Engineer: The target is an LPP20-like domain-containing lipoprotein from Rhodobacterales, possibly just one domain of it: MTGIGFSQVAGQPGRTLNERRLMAMRAARLDAMRDLAEQVHGLRLDSRTTVRDAVAVNDQIAGAVSGSIRGARLVRITPKGEDSYEVELALDADAVGYIVKAARQR

The starting nanobody, numbered sequentially along its chain, is: QVQLQESGGGLVQAGGSLRLSCAASGSISSISASGWYRQAPGKEREFVAAIYRRGSILYADSVKGRFTISRDNAKNTVYLQMNSLKPEDTAVYYCAVRTGSSDSKDYWGQGTQVTVSS

Co-folded model of the target and the binder:
């Protein structure tokens, strides 16, 4: 499972271009984490329930999801055009399996 | 495995318009981004536009305001509307997709020629 995000240099804080570029890469990583979160919360536990439903009623499941997304592996950072960076993150099959297993323990 | 079929290229006079299409088939549920690249003779392939899974869109500066990328999820097709075409837009245009599997992979179409005459 991969999440992808991007950010523009022009909107970032920093006194130098290099500082703004680093902040853009960080912002793109956060955007990729949001993409992963949307996919993870959309995972089905059965025909009527998702991980999002389990997160809403169990703080331990919410913590497991948040922790797994923060630990996502960096796949690549790619410059796009003149002023943007793209970040791709991955959750391995083991990480996805852990989340689904934790969410089903009810 | 993703297969891509581009269409819509051709010859057009400067100031004209073309619409490119890219139909995706195969293992398409894992597509995280779709986009267009172009390569003019003797030049490196360059980024043109991308649309991401969440609907965000990015353009190269050289095409902003003239080109529009869009997507039809029901048809698994991505489009590039090219308006106000210039001779400098002459290139082979490639559709590309990225899969969201644990081993990120890029898939490319065969390319479609766009020629803008003065």
């Amino acid at each position: 499972m991969t999440g992808i995000g991007f950010s523009q240099v022009a909107g970032q804080p920093g006194r130098t271009l290099n500082e703004r570029r680093l902040m853009a890469m960080r912002a793109a990583r956060l955007d990729a984490m949001r993409d992963l979160a949307e996919q993870v919360h959309g995972l089905r536990l059965d025909s009527r329930t998702t991980v999002r439903d389990a997160v809403a009623v169990n703080d331990q499941i919410a913590g497991a999801v948040s922790g797994s997304i923060r630990g996502a592996r960096l796949v690549r950072i790619t410059p796009k055009g003149e002023d943007s960076y793209e970040v791709e993150l991955a959750l391995d099959a083991d990480a996805v399996g852990y989340i689904v297993k934790a969410a089903r323990q009810r | 495995q993703v297969q891509l079929q581009e269409s819509g290229g051709g010859l057009v006079q400067a100031g004209g318009s073309l619409r490119l299409s890219c139909a995706a088939s195969g293992s398409i549920s894992s597509i995280s981004a779709s986009g267009w690249y172009r390569q003019a003779p003797g030049k490196e392939r360059e980024f043109v536009a991308a649309i991401y899974r969440r609907g965000s869109i990015l353009y190269a500066d050289s095409v902003k305001g003239r080109f529009t990328i869009s997507r039809d999820n029901a048809k698994n097709t991505v489009y590039l509307q090219m308006n106000s075409l210039k001779p400098e837009d002459t290139a082979v245009y490639y559709c590309a997709v990225r899969t969201g599997s644990s081993d990120s992979k890029d898939y490319w179409g065969q390319g479609t020629q766009v020629t803008v005459s003065s």

Analyst: All structures and changes in binding here are computed rather than measured.

Engineer: The first design combines Ser56 to Ile in CDR2 with Gly100 to Ser and Ser101 to Gly in CDR3. What happens?

Analyst: Predicted binding is far weaker, with no reliable pose, so the starting design stays the baseline. There, Ser56 rests against target Phe6, Gly100 hydrogen-bonds backbone to backbone with target Thr2, and Ser101 grazes target Met1 and Thr2. Added bulk at 56 or 100 may disturb the fit, but the mutations can't be separated.

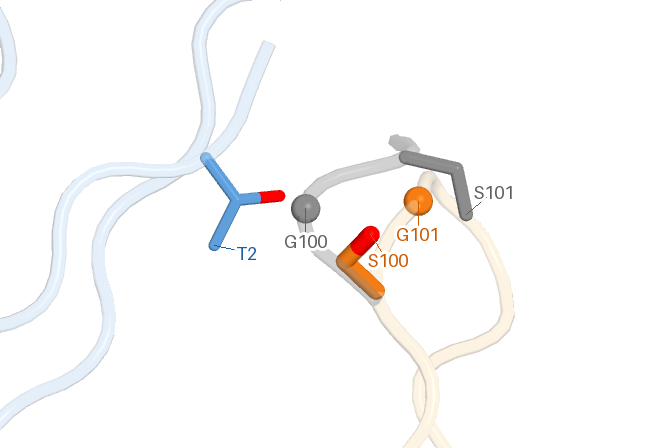
Gly100 to Ser and Ser101 to Gly near target Thr2, with old side chains gray, new ones orange and target residues blue. Here and below, any dashes link polar atoms that lie close in one sampled model; a bond that most other predictions lack is treated as absent in the text.

Engineer: What about Ile57 to Leu in CDR2?

Analyst: Predicted binding is stronger, and this becomes the baseline. Either side chain only brushes target Phe6, so the contacts don't explain the gain.

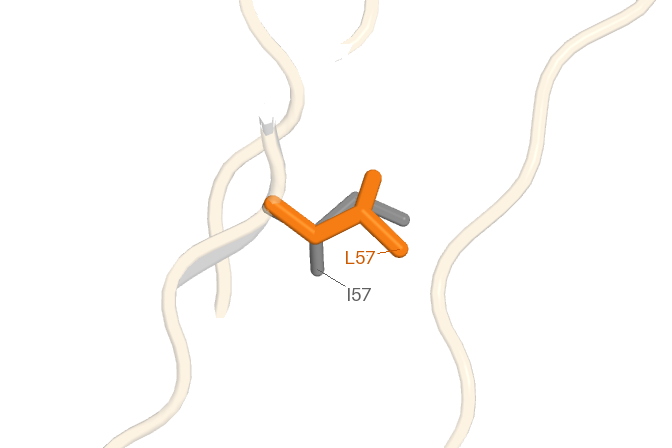
Ile57 to Leu, with no target residue close enough to draw.

Engineer: And Arg98 to His, Gly100 to Ala and Lys105 to Glu, all in CDR3?

Analyst: Together they weaken predicted binding and are dropped. Arg98 forms salt bridges with target Glu86 and Glu88, whereas the mostly neutral His offers hydrogen bonds to target Arg76 and Glu88. Ala100 touches target Thr2 without glycine's hydrogen bonding, and position 105 makes no lasting contact either way. Either loss could be responsible.

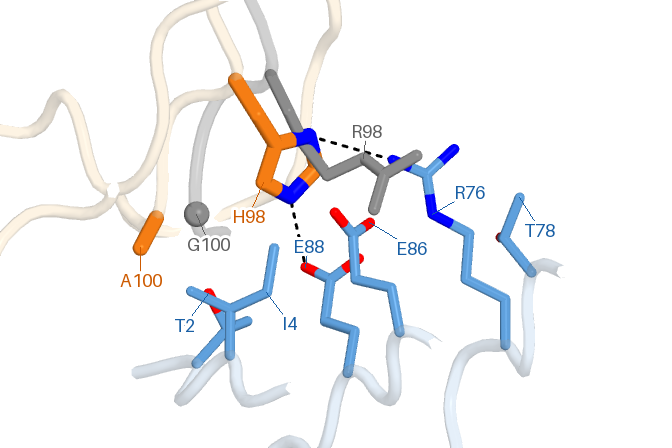
Arg98 to His and Gly100 to Ala, with target Thr2, Ile4, Arg76, Glu86 and Glu88.

Engineer: How does Ser56 to Gly fare?

Analyst: It gives stronger predicted binding and joins the baseline. Contact with target Phe6 becomes fainter, and binder Arg53 leaves target Gln39. Since no contact is gained, glycine may simply relieve crowding or let CDR2 turn more easily.

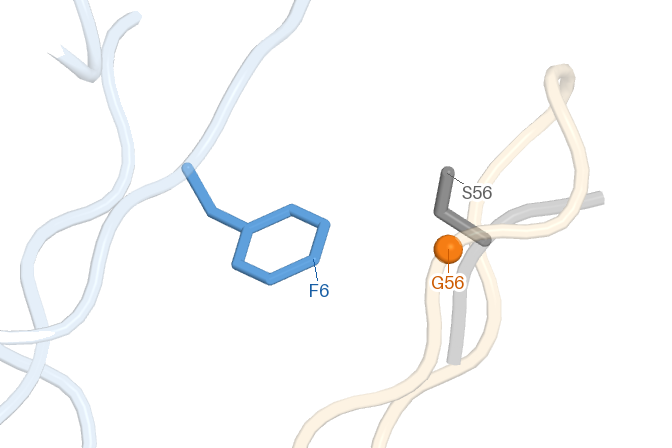
Ser56 to Gly beside target Phe6.

Engineer: What does Arg54 to Lys do in CDR2?

Analyst: Predicted binding weakens, so Arg stays. It lies along a target helix, against Arg34, Asp35 and Glu38, with salt bridges to Asp31 and Glu38 and a hydrogen bond to the Asp31 backbone. Lys keeps only the Asp31 salt bridge. Its compact amine probably can't span what arginine's broad guanidinium group does.

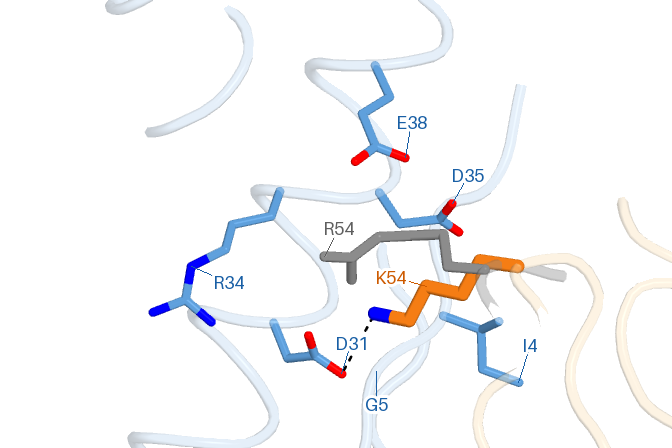
Arg54 to Lys, with target Asp31, Arg34, Asp35 and Glu38.

Engineer: And Ser101 to Thr?

Analyst: Predicted binding is about the same, and the baseline stands. Both residues just skim target Thr2. Binder Ser104 gains a backbone hydrogen bond with target Arg76, without evident benefit.

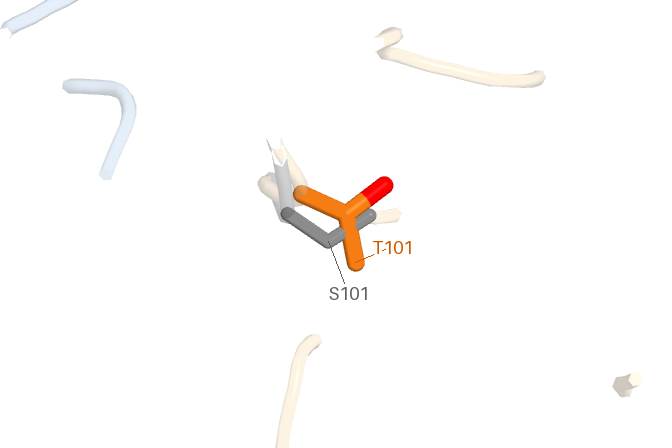
Ser101 to Thr, with no target residue near enough to show.

Engineer: What about its neighbor, Ser102 to Gly?

Analyst: There's no real change in predicted binding, so it isn't kept. Ser102 has no stable contact, while Gly grazes target Thr2. Binder Gly100 loses its backbone pairing with Thr2, which suggests that bond is not indispensable.

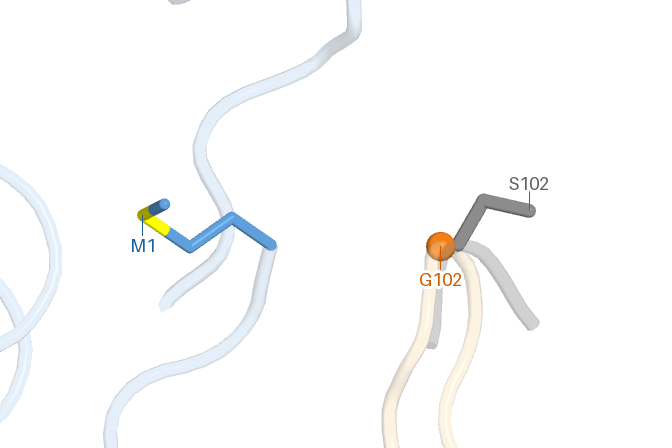
Ser102 to Gly near target Met1.

Engineer: Suppose we combine Ser32 to Arg in CDR1, Gly56 to Tyr, and Ser104 to Asn in CDR3.

Analyst: Predicted binding is much weaker, no dependable pose emerges, and the design is dropped. In the baseline, Ser32 and Gly56 lightly touch target Ile4 and Phe6 respectively, while Ser104 hydrogen-bonds to target Arg76 and Glu88. All the replacements are larger, so crowding is plausible, though the culprit is unclear.

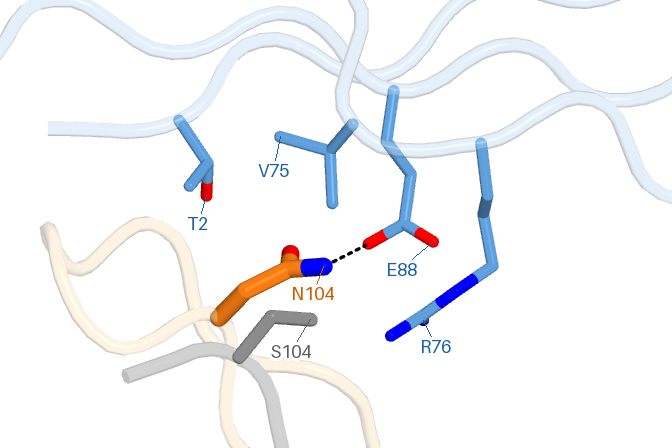
Ser104 to Asn, with target Thr2, Val75, Arg76 and Glu88.

Engineer: How about Ala33 to Thr in CDR1?

Analyst: That leaves predicted binding weaker, so it isn't adopted. Thr presses on target Ile4, which Ala only brushes, and binder Arg53 regains contact with target Gln39. The closer fit may not repay the cost of placing a hydroxyl against a hydrophobic side chain.

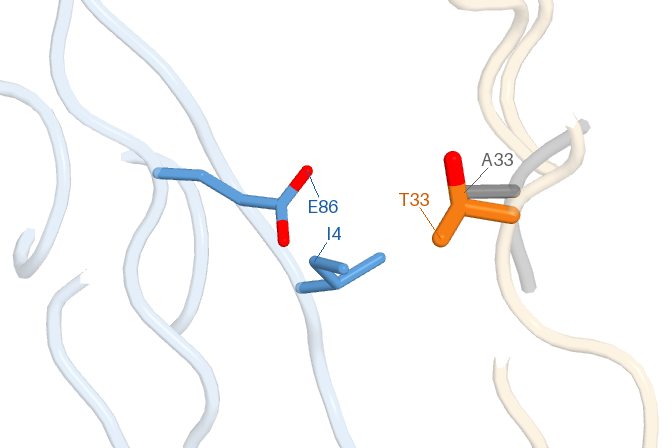
Ala33 to Thr, with target Ile4 and Glu86.

Engineer: And Ser32 to Gly and Ala33 to Val, with Thr99 to Leu in CDR3?

Analyst: Predicted binding is stronger, and all three enter the baseline. Val33 sits against target Ile4, with threonine's shape but no hydroxyl, which plausibly suits that nonpolar partner. Gly32 still grazes Ile4, position 99 trades a faint contact with target Glu88 for one with Thr2, and binder Ser104 gains a backbone hydrogen bond with target Arg76. The credit belongs to the combination.

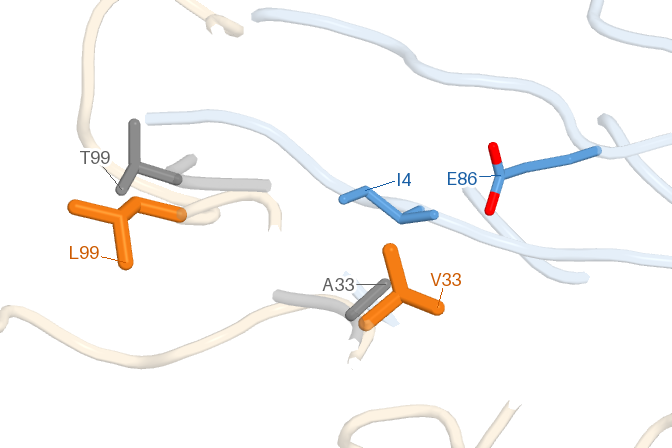
Ala33 to Val and Thr99 to Leu, with target Ile4 and Glu86.

Engineer: What does Ser101 to Thr do on this baseline?

Analyst: Again predicted binding hardly moves, and Ser stays. The light touch on target Thr2 persists, though binder Gly100 loses some hydrogen bonding to it. Position 101 seems peripheral.

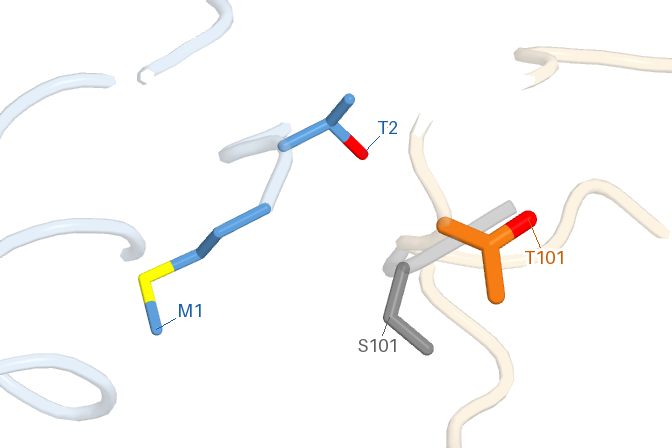
Ser101 to Thr near target Met1 and Thr2.

Engineer: And Arg54 to Lys in this setting?

Analyst: Predicted binding is weaker here too, so Arg remains. Lys holds on to target Asp31 and Asp35 but loses the Glu38 salt bridge and the contact with Arg34. Positive charge alone appears insufficient.

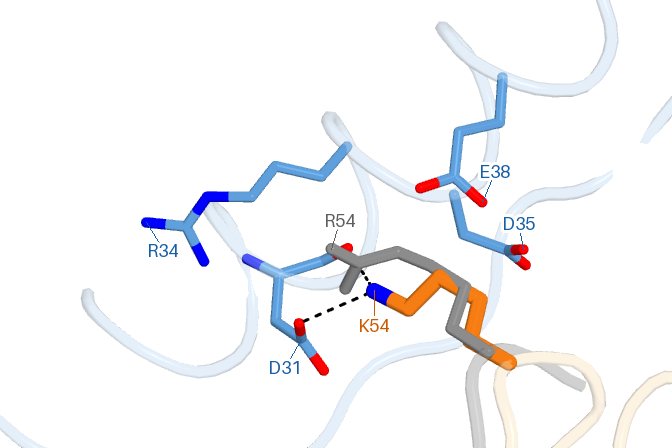
Arg54 to Lys facing target Asp31, Arg34, Asp35 and Glu38.

Engineer: What comes of Ser34 to Thr in CDR1, Gly56 to Asn and Gly100 to Ser?

Analyst: The combination weakens predicted binding and is set aside. Position 34 still has no lasting contact. Asn56 leans on target Phe6 and hydrogen-bonds to target Asp31. Ser100 bonds to the backbone of target Thr2 through its side chain, replacing glycine's backbone pairing, and binder Arg53 loses its own bond to Thr2. Giving up the glycines may cost more than the new contacts return, but no mutation is isolated.

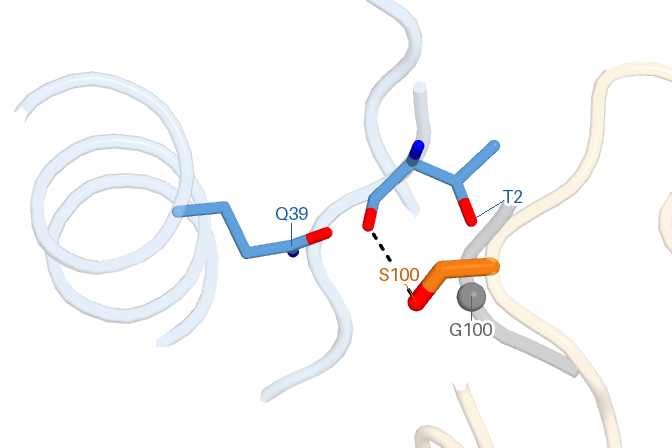
Gly100 to Ser, with target Thr2 and Gln39.

Engineer: What about Val33 to Tyr?

Analyst: Predicted binding becomes far weaker, so Val stays. Tyr keeps the contact with target Ile4 and extends to Glu86, while binder Arg98 stops resting against target Arg76. The ring is probably too bulky, disturbing the neighborhood where Arg98 makes its salt bridges.

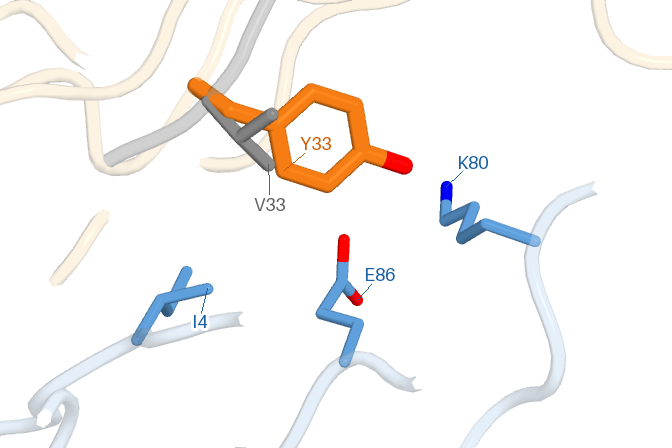
Val33 to Tyr, with target Ile4, Lys80 and Glu86.

Engineer: And Leu58 to Ala in CDR2?

Analyst: Predicted binding is essentially unchanged, and the baseline keeps Leu. Leu covers target Phe6, Gln8, Lys80 and Ser84, while Ala reaches only Phe6. Among other small rearrangements, binder Lys64 gains a salt bridge with target Asp83. That may compensate, or leucine's extra packing may be worth little.

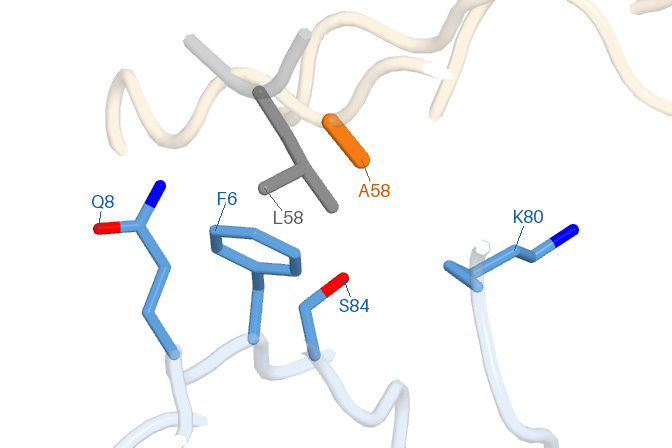
Leu58 to Ala, with target Phe6, Gln8, Lys80 and Ser84.

Engineer: How does Arg53 to Tyr in CDR2 turn out?

Analyst: Much weaker predicted binding rules it out. Arg links the target's helix and first strand, through a salt bridge to Asp35 and a hydrogen bond to the Thr2 backbone. Uncharged Tyr merely brushes Asp35, and losing that link likely explains the drop.

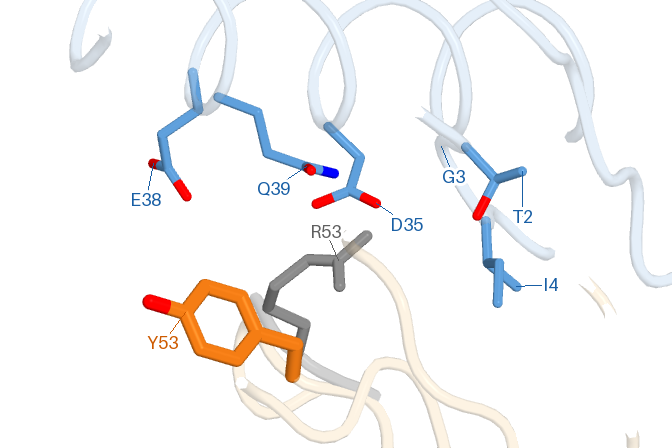
Arg53 to Tyr, with target Thr2, Asp35, Glu38 and Gln39.

Engineer: What about Arg98 to Leu?

Analyst: Predicted binding is far weaker, without a trustworthy pose, so Arg is retained. Leu could in principle preserve packing against target Ile4, but it can't pair with target Glu86 and Glu88. Those salt bridges seem to outweigh any repulsion from nearby target Arg76.

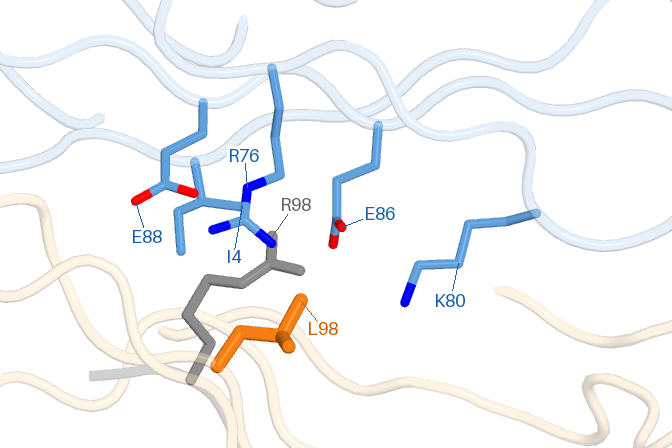
Arg98 to Leu laid onto the baseline pose, with target Ile4, Arg76, Lys80, Glu86 and Glu88.

Engineer: And Leu58 to Ile, Arg98 to Tyr and, in CDR3, Asp106 to Gln?

Analyst: This design has much weaker predicted binding and no credible pose, so it is dropped. In the baseline, Leu58 covers the patch around target Phe6 and Asp106 only grazes target Arg76. Removing the charge of Arg98 is the likeliest cause, given the Leu result, though the others may contribute.

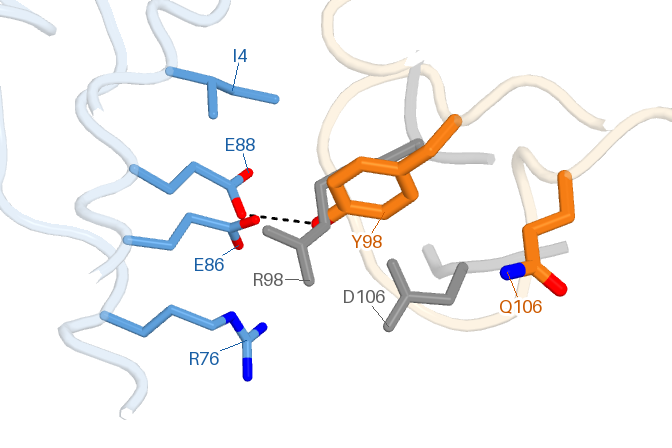
Arg98 to Tyr and Asp106 to Gln, with target Ile4, Arg76, Glu86 and Glu88.

Engineer: What does Arg98 to Asn do alone?

Analyst: Predicted binding is far weaker, and the baseline holds. The nanobody shifts, leaving Asn against target Lys80, away from the glutamates. Binder Gly100 loses its backbone pairing with target Thr2, and binder Arg54 leaves target Arg34. A short, neutral polar side chain apparently can't anchor the pose.

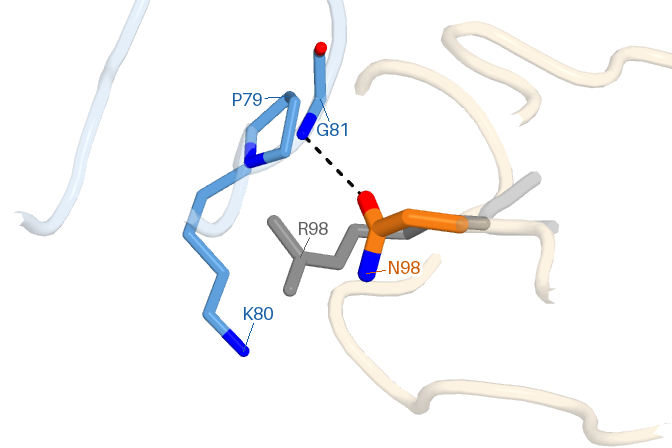
Arg98 to Asn, with the old binder laid onto the new pose, near target Pro79, Lys80 and Gly81.

Engineer: Which design is best overall?

Analyst: The one carrying Ser32 to Gly, Ala33 to Val, Ser56 to Gly, Ile57 to Leu and Thr99 to Leu. Its predicted binding is far stronger than the starting design's, with moderate confidence in the interface.

Its sequence is: QVQLQESGGGLVQAGGSLRLSCAASGSISSIGVSGWYRQAPGKEREFVAAIYRRGGLLYADSVKGRFTISRDNAKNTVYLQMNSLKPEDTAVYYCAVRLGSSDSKDYWGQGTQVTVSS

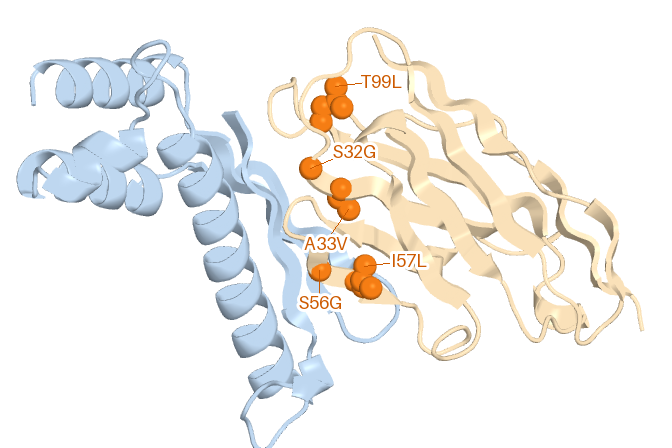
The final complex, with the target pale blue, the binder pale orange and side chains that differ from the start as orange spheres.

Engineer: So what does this target want from a binder?

Analyst: The predictions favor arginines facing its acidic residues: Arg98 for Glu86 and Glu88 on the target's sheet, and Arg53 for Asp35 and Arg54 for Asp31 and Glu38 on its helix. They favor glycine at binder position 56 beside target Phe6, leucine at 57 and, more tentatively, a small nonpolar residue at 33 against target Ile4 and glycine at 100 beside target Thr2. Binder Tyr52 also covers target Ile4 and Phe6, and framework Tyr37 and Phe47 meet target Lys80, though their importance is untested. Binder positions 58, 101 and 102 tolerate the smaller or similar residues tried. The predictions argue against neutral residues at 53 or 98, lysine at 54, and polar or bulky side chains at 33.